# Fitting a nanobody to a site of mixed chemistry

This site asks one binder to handle several kinds of chemistry at once. Aromatic rings and aliphatic side chains lie among acidic and basic groups, so covering a nonpolar surface can mean crowding a charge that needs water or a partner. The target is 5-formyltetrahydrofolate cyclo-ligase from Planococcaceae, and the binder is a 119-residue nanobody. All structures and outcomes here are computed predictions, plausible but untested by measurement.

Target sequence: MDKSSQRKDMITQLKAMDSEEHREKSDSIIKFFLEDEAFQQAEVIGLTISAFPEVDTRRLIEECWKAGKKTAIPKCEPLSRGMAFRMIEDFSQLETVYMKLLEPIIEKTELVEPEQIDLLIVPGVVFSHDGYRIGFGGGYYDRYLTKYTGPTRSLAFAAQLCESVPVESHDIPVQRIYTEYGCSETKQVDR

Starting nanobody: QVKLQESGGGLVQPGGSLRLSCASSVPIKIIYVMGWYRQAPGKQRELVAGIDNNGTTAYADSVKGRFTISRDDAKNTVFLQMNSLTTEDTAVYYCNAEKMEGRIADDYWGQGTQVTVSS

A model of the two together, with the target as the first chain:
């Protein structure tokens, strides 16, 4: 099955989750993640603003702020298929862009270079237990990970884990995955 | 599903001009990014020019000032105007569209059109 079909099948499966189940599992994932030692030490967290059926990151962002941490949110650069992270401290610094995605308002935010991000939460649709992923397409995070060398984590529902995903020699795995059951051990750590 | 059809390729002398067209089976205003790539024999496919759904453009350094990408939303077509052509511009030119549904991005490719610059 090609990557495009695997993405769509997984998204369909996750969308079958009712809102209570989605909220409860997202809360459990966040609870385990908040105990992560790299998270506890980090001052600047890079992460996305989630959209259903992704793990709900809005509450995680609020927890970061309560803990005195800063959050950097990506803005896509579609012509290069790159991303620029920008610091937000309030949700009013976001705008709706293409097809209901939320991104930082450039004029209200400061650019964050990869070296300034202490911990990056990497999104994905399907994950292997070794930390490899099928992303959302376009290769945006794959490109960013060539520049970002700090710690990485992913938040995923357990249903998003599978035995294997297609891997190419230049693919960069995430170092640790959290599910509603806790930390899922990865067997490879490249970073 | 997006289908892309390129046209406008052909044989041209150095210094000449060509205009490539890429017709889309869906409205291009719902496509995130459209672009032109080219592949010369024995070389890897490379980006030539891109245009996003806001009209922002980008060009490879090798074509800046000579090539212009544009779009016509009413015709569902993206154009590449190629001026001051040299033999190094000889390649198969491919149209690409990146379409997003939610956060998922899919790439679509045309079959390509040959451009040959020869005296």
């Amino acid at each position: 099955m090609d990557k495009s079909s695997q993405r769509k099948d997984m998204i369909t499966q996750l969308k079958a989750m009712d809102s209570e189940e989605h909220r409860e599992k997202s809360d459990s994932i966040i609870k385990f993640f908040l105990e992560d030692e790299a998270f506890q030490q980090a001052e600047v967290i890079g992460l996305t603003i989630s959209a259903f059926p992704e793990v709900d990151t809005r509450r995680l962002i609020e927890e970061c702020w309560k803990a005195g941490k800063k959050t950097a949110i990506p803005k896509c650069e579609p012509l290069s298929r790159g991303m620029a992270f920008r610091m937000i401290e309030d949700f009013s610094q976001l705008e709706t862009v293409y097809m209901k995605l939320l991104e930082p308002i450039i004029e209200k935010t400061e650019l964050v270079e990869p070296e300034q991000i202490d911990l990056l939460i990497v999104p994905g649709v399907v994950f292997s237990h070794d930390g490899y992923r099928i992303g959302f397409g376009g290769g945006y995070y794959d490109r960013y990970l060539t520049k970002y060398t700090g710690p990485t984590r992913s938040l995923a529902f357990a249903a998003q884990l599978c035995e294997s995903v297609p891997v190419e020699s230049h693919d960069i795995p995430v170092q640790r995955i959290y599910t509603e059951y806790g930390c899922s051990e990865t067997k490879q750590v490249d970073r | 599903q997006v289908k892309l059809q390129e046209s406008g390729g052909g044989l041209v002398q150095p210094g000449g001009s060509l205009r490539l067209s890429c017709a889309s089976s869906v409205p291009i205003k719902i496509i995130y990014v459209m672009g032109w790539y080219r592949q010369a024999p024995g070389k890897q496919r490379e980006l030539v020019a891109g245009i996003d759904n806001n009209g922002t453009t980008a060009y490879a350094d090798s074509v800046k000032g000579r090539f212009t990408i544009s779009r016509d939303d009413a015709k569902n077509t993206v154009f590449l105007q190629m001026n001051s052509l040299t033999t190094e511009d000889t390649a198969v030119y491919y149209c690409n569209a990146e379409k997003m549904e939610g956060r998922i991005a899919d790439d679509y490719w045309g079959q390509g059109t040959q451009v040959t610059v020869s005296s």

Residues are numbered sequentially along each chain, not by an antibody scheme. At the start, the binder's CDR1 and CDR2 loops face target P78, L79 and Y98. CDR3 reaches target R81, Y98 and Y140, the loops carrying E54 and F136, and the helix from S4 to I11. Every mutation is in the binder, and each variant is built on and compared with the baseline, the best design so far.

## Around target Y98 and L79

Following I30->R in CDR1, the target is predicted to be bound about as well as by the baseline. Both residues hydrogen-bond to target Y98 through their backbone, which probably explains why the side chain matters little. The baseline keeps I30.

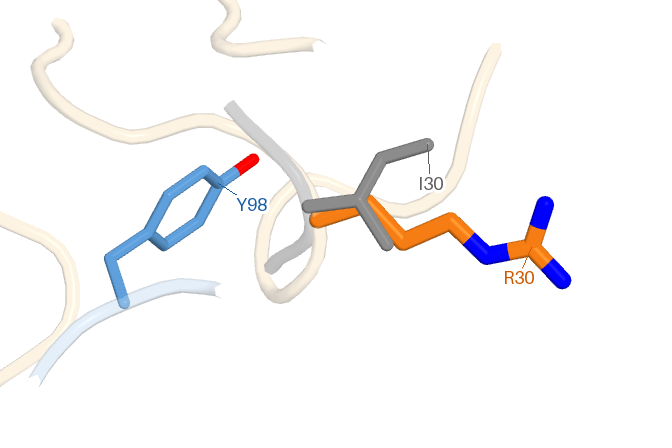
I30->R beside target Y98, with the old side chain gray, the new one orange and target residues blue. Throughout, dashed lines are the polar contacts of just the one model drawn; the description keeps to bonds found in a majority of the models.

For M100->R in CDR3, the prediction is improved binding. Methionine lies against target Y98 and makes a backbone hydrogen bond to it, while arginine keeps only the packing. A guanidinium group can interact favorably with an aromatic ring, but the contacts alone do not explain the gain. R100 enters the baseline.

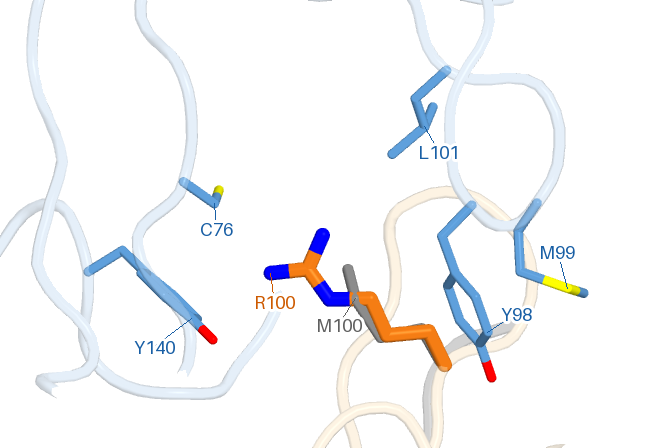
M100->R among target Y98, L101 and Y140.

Under I31->M in CDR1 and T56->R in CDR2, the modelled interface becomes neither stronger nor weaker. Position 31 loses a marginal contact with target Y98, and position 56 goes from resting on target L79 to grazing it. Neither longer side chain finds a new partner, and neither is kept.

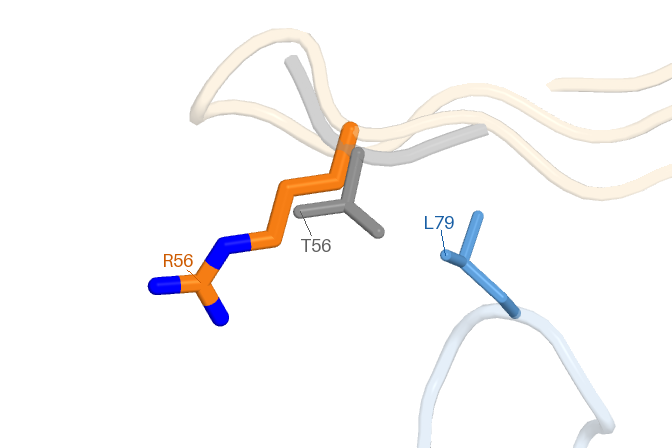
T56->R next to target L79.

## CDR3 at target E54 and R81

With R103->H, predicted binding comes out about equal to the baseline. Histidine preserves the hydrogen bond to the target's I49 backbone and the contacts with target E54, L101 and F136, and adds one with S50. The salt bridge to E54 becomes a hydrogen bond, suggesting that a polar donor can do this job without a full charge. R103 stays.

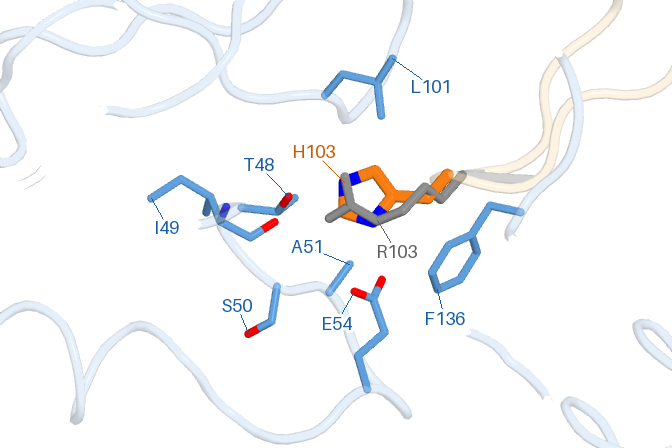
R103->H among target I49, S50, E54, L101 and F136.

When E98->R is paired with the reversion R100->M, predicted binding deteriorates. Binder E98 forms a salt bridge with target R81, whereas arginine puts two positive charges together, although it still hydrogen-bonds to target Y140 and binder Y37 gains a hydrogen bond to R81. Position 100 stays against target Y98. Repulsion is plausible, but undoing the earlier gain at 100 could also account for the loss. The pair is dropped.

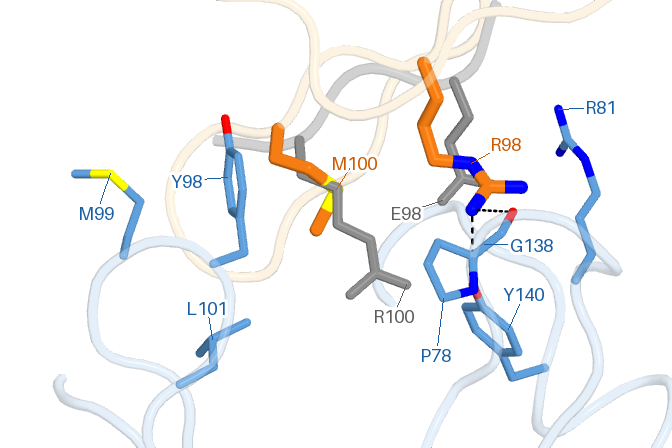
E98->R and R100->M near target R81, Y98 and Y140.

## The face over target P78 and L79

G50->Q in CDR2 produces looser computed binding than the baseline. Like glycine, glutamine only brushes target L79. Elsewhere, binder R103 gains contact with target T48, but binder N96 loses its hydrogen bond to target R81 and binder I104 leaves target F136. The added bulk may shift how the nanobody sits, and G50 is retained.

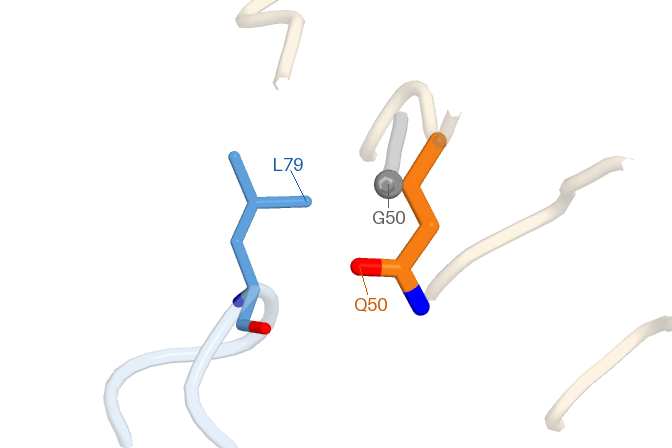
G50->Q near target L79.

Following V33->R in CDR1 and T56->F in CDR2, the target is expected to be held as well as before. R33 keeps contact with target P78 and hydrogen-bonds to its backbone, but brings positive charge near target R81. F56 makes less contact with target L79 than threonine does. Binder D52 gains contact with P78, while binder N96 loses its hydrogen bond to R81 and binder E98 its packing there. Gains and losses may cancel, and the baseline stands.

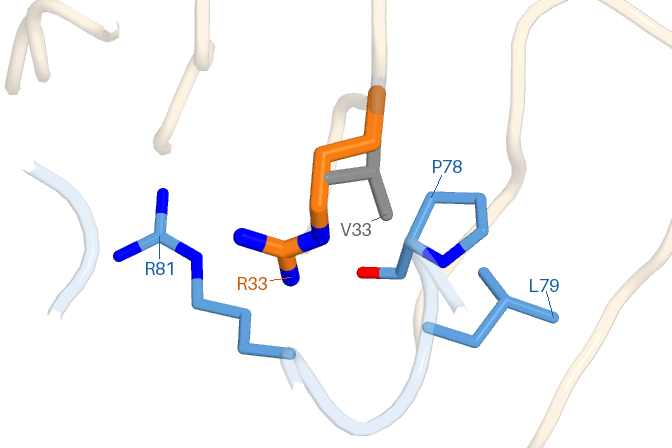
V33->R beside target P78, L79 and R81.

For N53->Y with T56->R, both in CDR2, the model calls binding improved. Asparagine scarcely reaches target Y98, but tyrosine lies against it, offering a broad ring to an aromatic partner. R56 maintains contact with target L79. Binder V33 also settles onto L79, and binder D52 onto P78 and L79, while binder R103 leaves target L101. Since T56->R brought no gain alongside I31->M, tyrosine is the likelier contributor, though it is not tested alone. Both mutations carry forward.

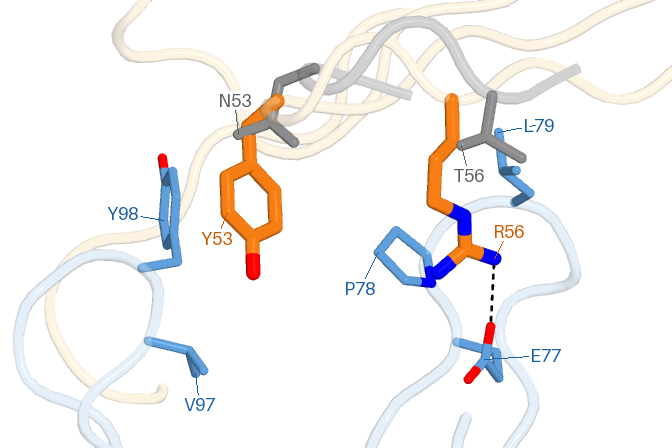
N53->Y and T56->R facing target P78, L79 and Y98.

Under G50->L, D52->R and Y53->N in CDR2, the predicted interface becomes far weaker. L50 reaches target L79, but R52 gives up that contact, keeping only P78, and N53 largely loses target Y98. Binder V33 also leaves L79, and binder E98 loses packing against target R81 and Y140. Crowding at 50 and removal of the ring both fit earlier results, but the three effects cannot be separated. None is kept.

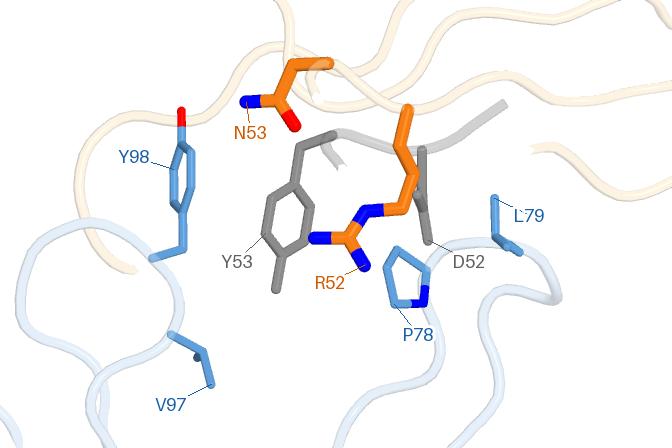
D52->R and Y53->N near target P78, L79 and Y98.

With D52->V alone, computed binding is about level with the baseline. Valine covers target P78 and L79 as aspartate does, so the acidic charge seems dispensable. Binder Y53 gains a hydrogen bond to the target's Y98 backbone and binder D106 a salt bridge to target K8, while binder V33 loses L79. D52 remains.

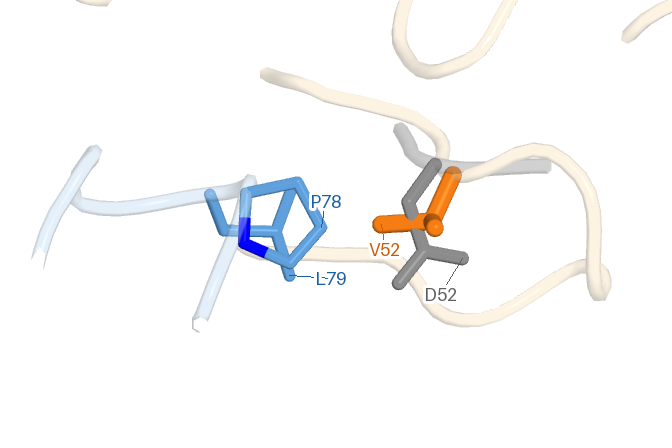
D52->V against target P78 and L79.

## From the aromatic patch to the N-terminal helix

With Y32->F in CDR1 and R100->Q and G102->K in CDR3, predicted binding declines. Locally, F32 adds contact with target C76, both F32 and Q100 make backbone hydrogen bonds to target Y98, and Q100 bonds to target Y140. However, K102 brings a like charge near target K15, binder R103 loses its bond to the target's I49 backbone, and binder I104 leaves target F136. Repulsion, lost glycine flexibility or the removal of R100 could each outweigh the new contacts. The set is discarded.

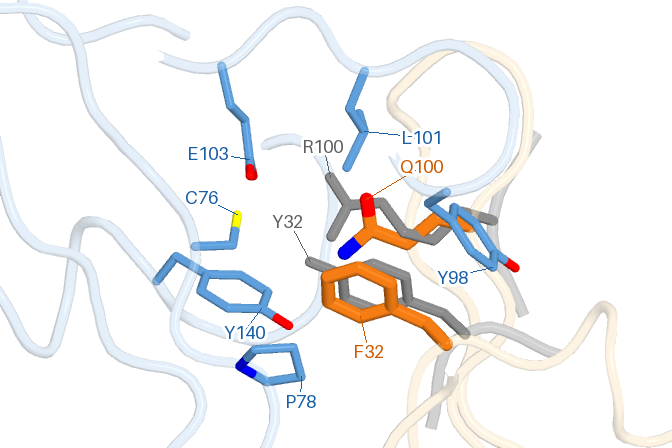
Y32->F and R100->Q among target C76, P78, Y98 and Y140.

D106->E in CDR3 produces modelled binding equivalent to the baseline. Either acid hydrogen-bonds to target S4, so this spot appears to tolerate the extra length, although binder I104 loses contact with target I11. D106 is kept.

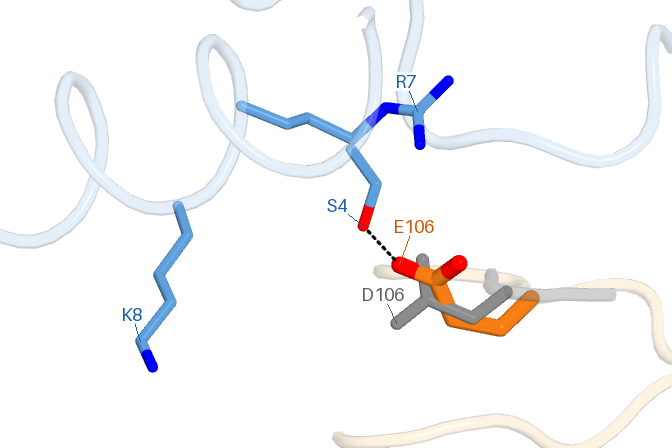
D106->E beside target S4, R7 and K8.

Following I31->M, A58->V and E98->M, one in each CDR, the target is predicted to be bound better than by the baseline. M31 remains marginal at target Y98, and V58 offers target L79 a larger nonpolar group than alanine. Binder M98 lies along target R81, giving up glutamate's salt bridge and its contacts with target Y140. Binder Y53 gains target P78, although binder D52 nears the like-charged target E77 and binder I104 loses target F136.

Burying a carboxylate costs hydration, so methionine may be a reasonable trade, particularly as binder D107 also pairs with R81. No single mutation can be credited, and all three join the baseline.

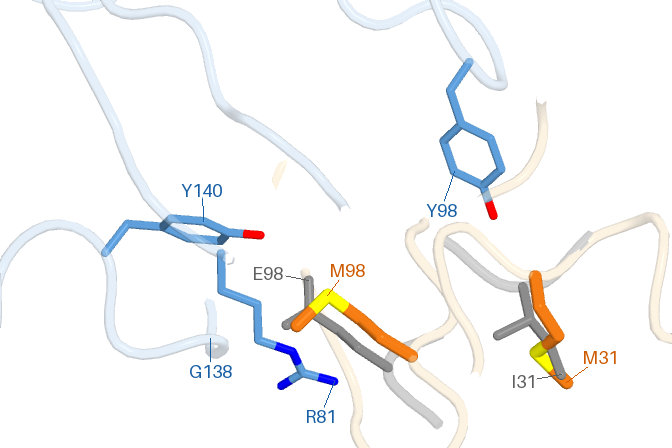
E98->M and I31->M with target R81, Y98 and Y140.

For K29->S in CDR1 with I104->L and D106->E in CDR3, the binding prediction is essentially unchanged. Position 29 has no stable target contact either way. L104 turns glancing contacts with target R7 and F136 into firmer ones, and E106 hydrogen-bonds to target S4, which D106 now only skims. These additions are not carried forward.

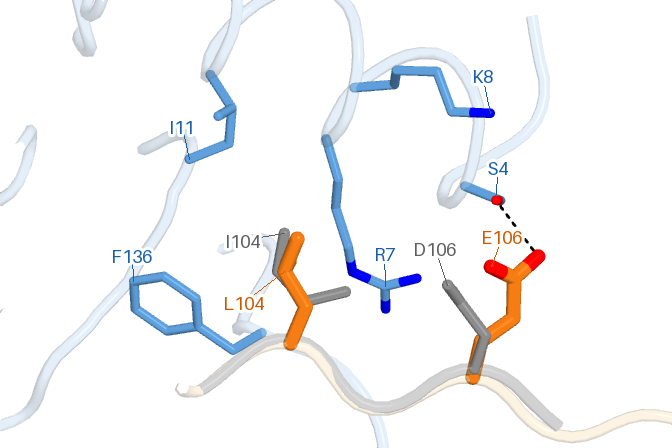
I104->L and D106->E near target S4, R7, K8 and F136.

Under I104->L alone, the computed interface again grows neither stronger nor weaker. Leucine makes the same closer contacts with target R7 and F136, suggesting that either branched side chain is adequate at this edge. I104 stays.

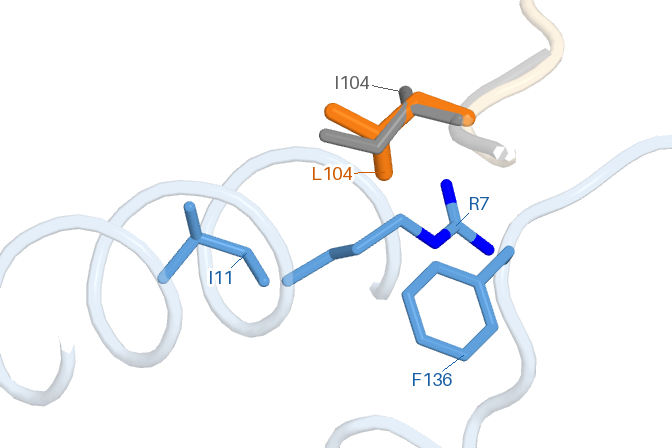
I104->L among target R7, I11 and F136.

## CDR1 and CDR2 at target P78 and Y98

With M31->I, Y53->S and R56->S, predicted binding comes out weaker than for the baseline. I31 loses a faint contact with target Y98, and position 56 stays marginal at target L79. The clearest change is at 53, where serine reaches neither P78 nor Y98 of the target. Binder Y32 also loses a backbone hydrogen bond to Y98, while binder R103 regains target L101 and binder D52 moves away from target E77. The missing ring is the likeliest cause, though it is not isolated. The baseline is unchanged.

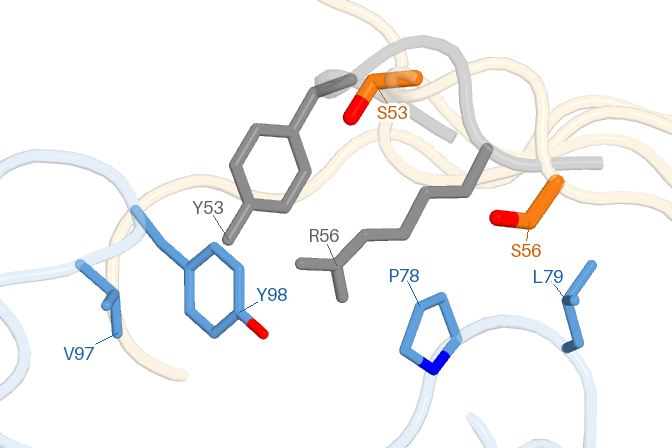
Y53->S and R56->S near target P78, L79 and Y98.

## What this target wants

The best design carries I31->M, N53->Y, T56->R, A58->V, E98->M and M100->R. Its predicted binding is far better than that of the starting nanobody, and its interface is modelled with confidence.

Best design: QVKLQESGGGLVQPGGSLRLSCASSVPIKIMYVMGWYRQAPGKQRELVAGIDYNGRTVYADSVKGRFTISRDDAKNTVFLQMNSLTTEDTAVYYCNAMKREGRIADDYWGQGTQVTVSS

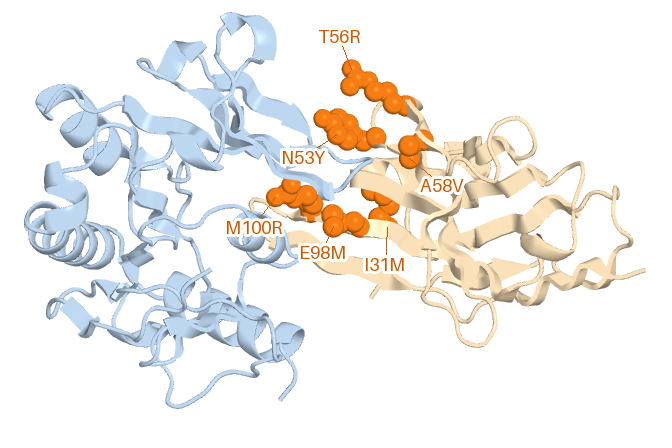
The whole final complex, with the target pale blue, the binder pale orange and side chains that differ from the start as orange spheres.

The predictions favor broad coverage of target P78, L79 and Y98. Binder Y32 and Y53 supply aromatic rings, V33 and V58 supply compact nonpolar groups, and position 52 accepts aspartate or valine. At binder position 100, beside target Y98, arginine is preferred to methionine.

Around this patch, the model favors keeping binder N96 and D107 as polar partners for target R81, with methionine acceptable at binder position 98. Position 103 suits a donor, arginine or histidine, that reaches target E54 and the I49 backbone. Binder I30 and A105 contribute backbone hydrogen bonds to target Y98 and F136, respectively. Conservative changes at 104 and 106 make little predicted difference.

The predictions argue against enlarging binder G50 and, on evidence from combined mutations only, against removing the ring at 53 or placing positive charge at 98 or 102, near target R81 and K15.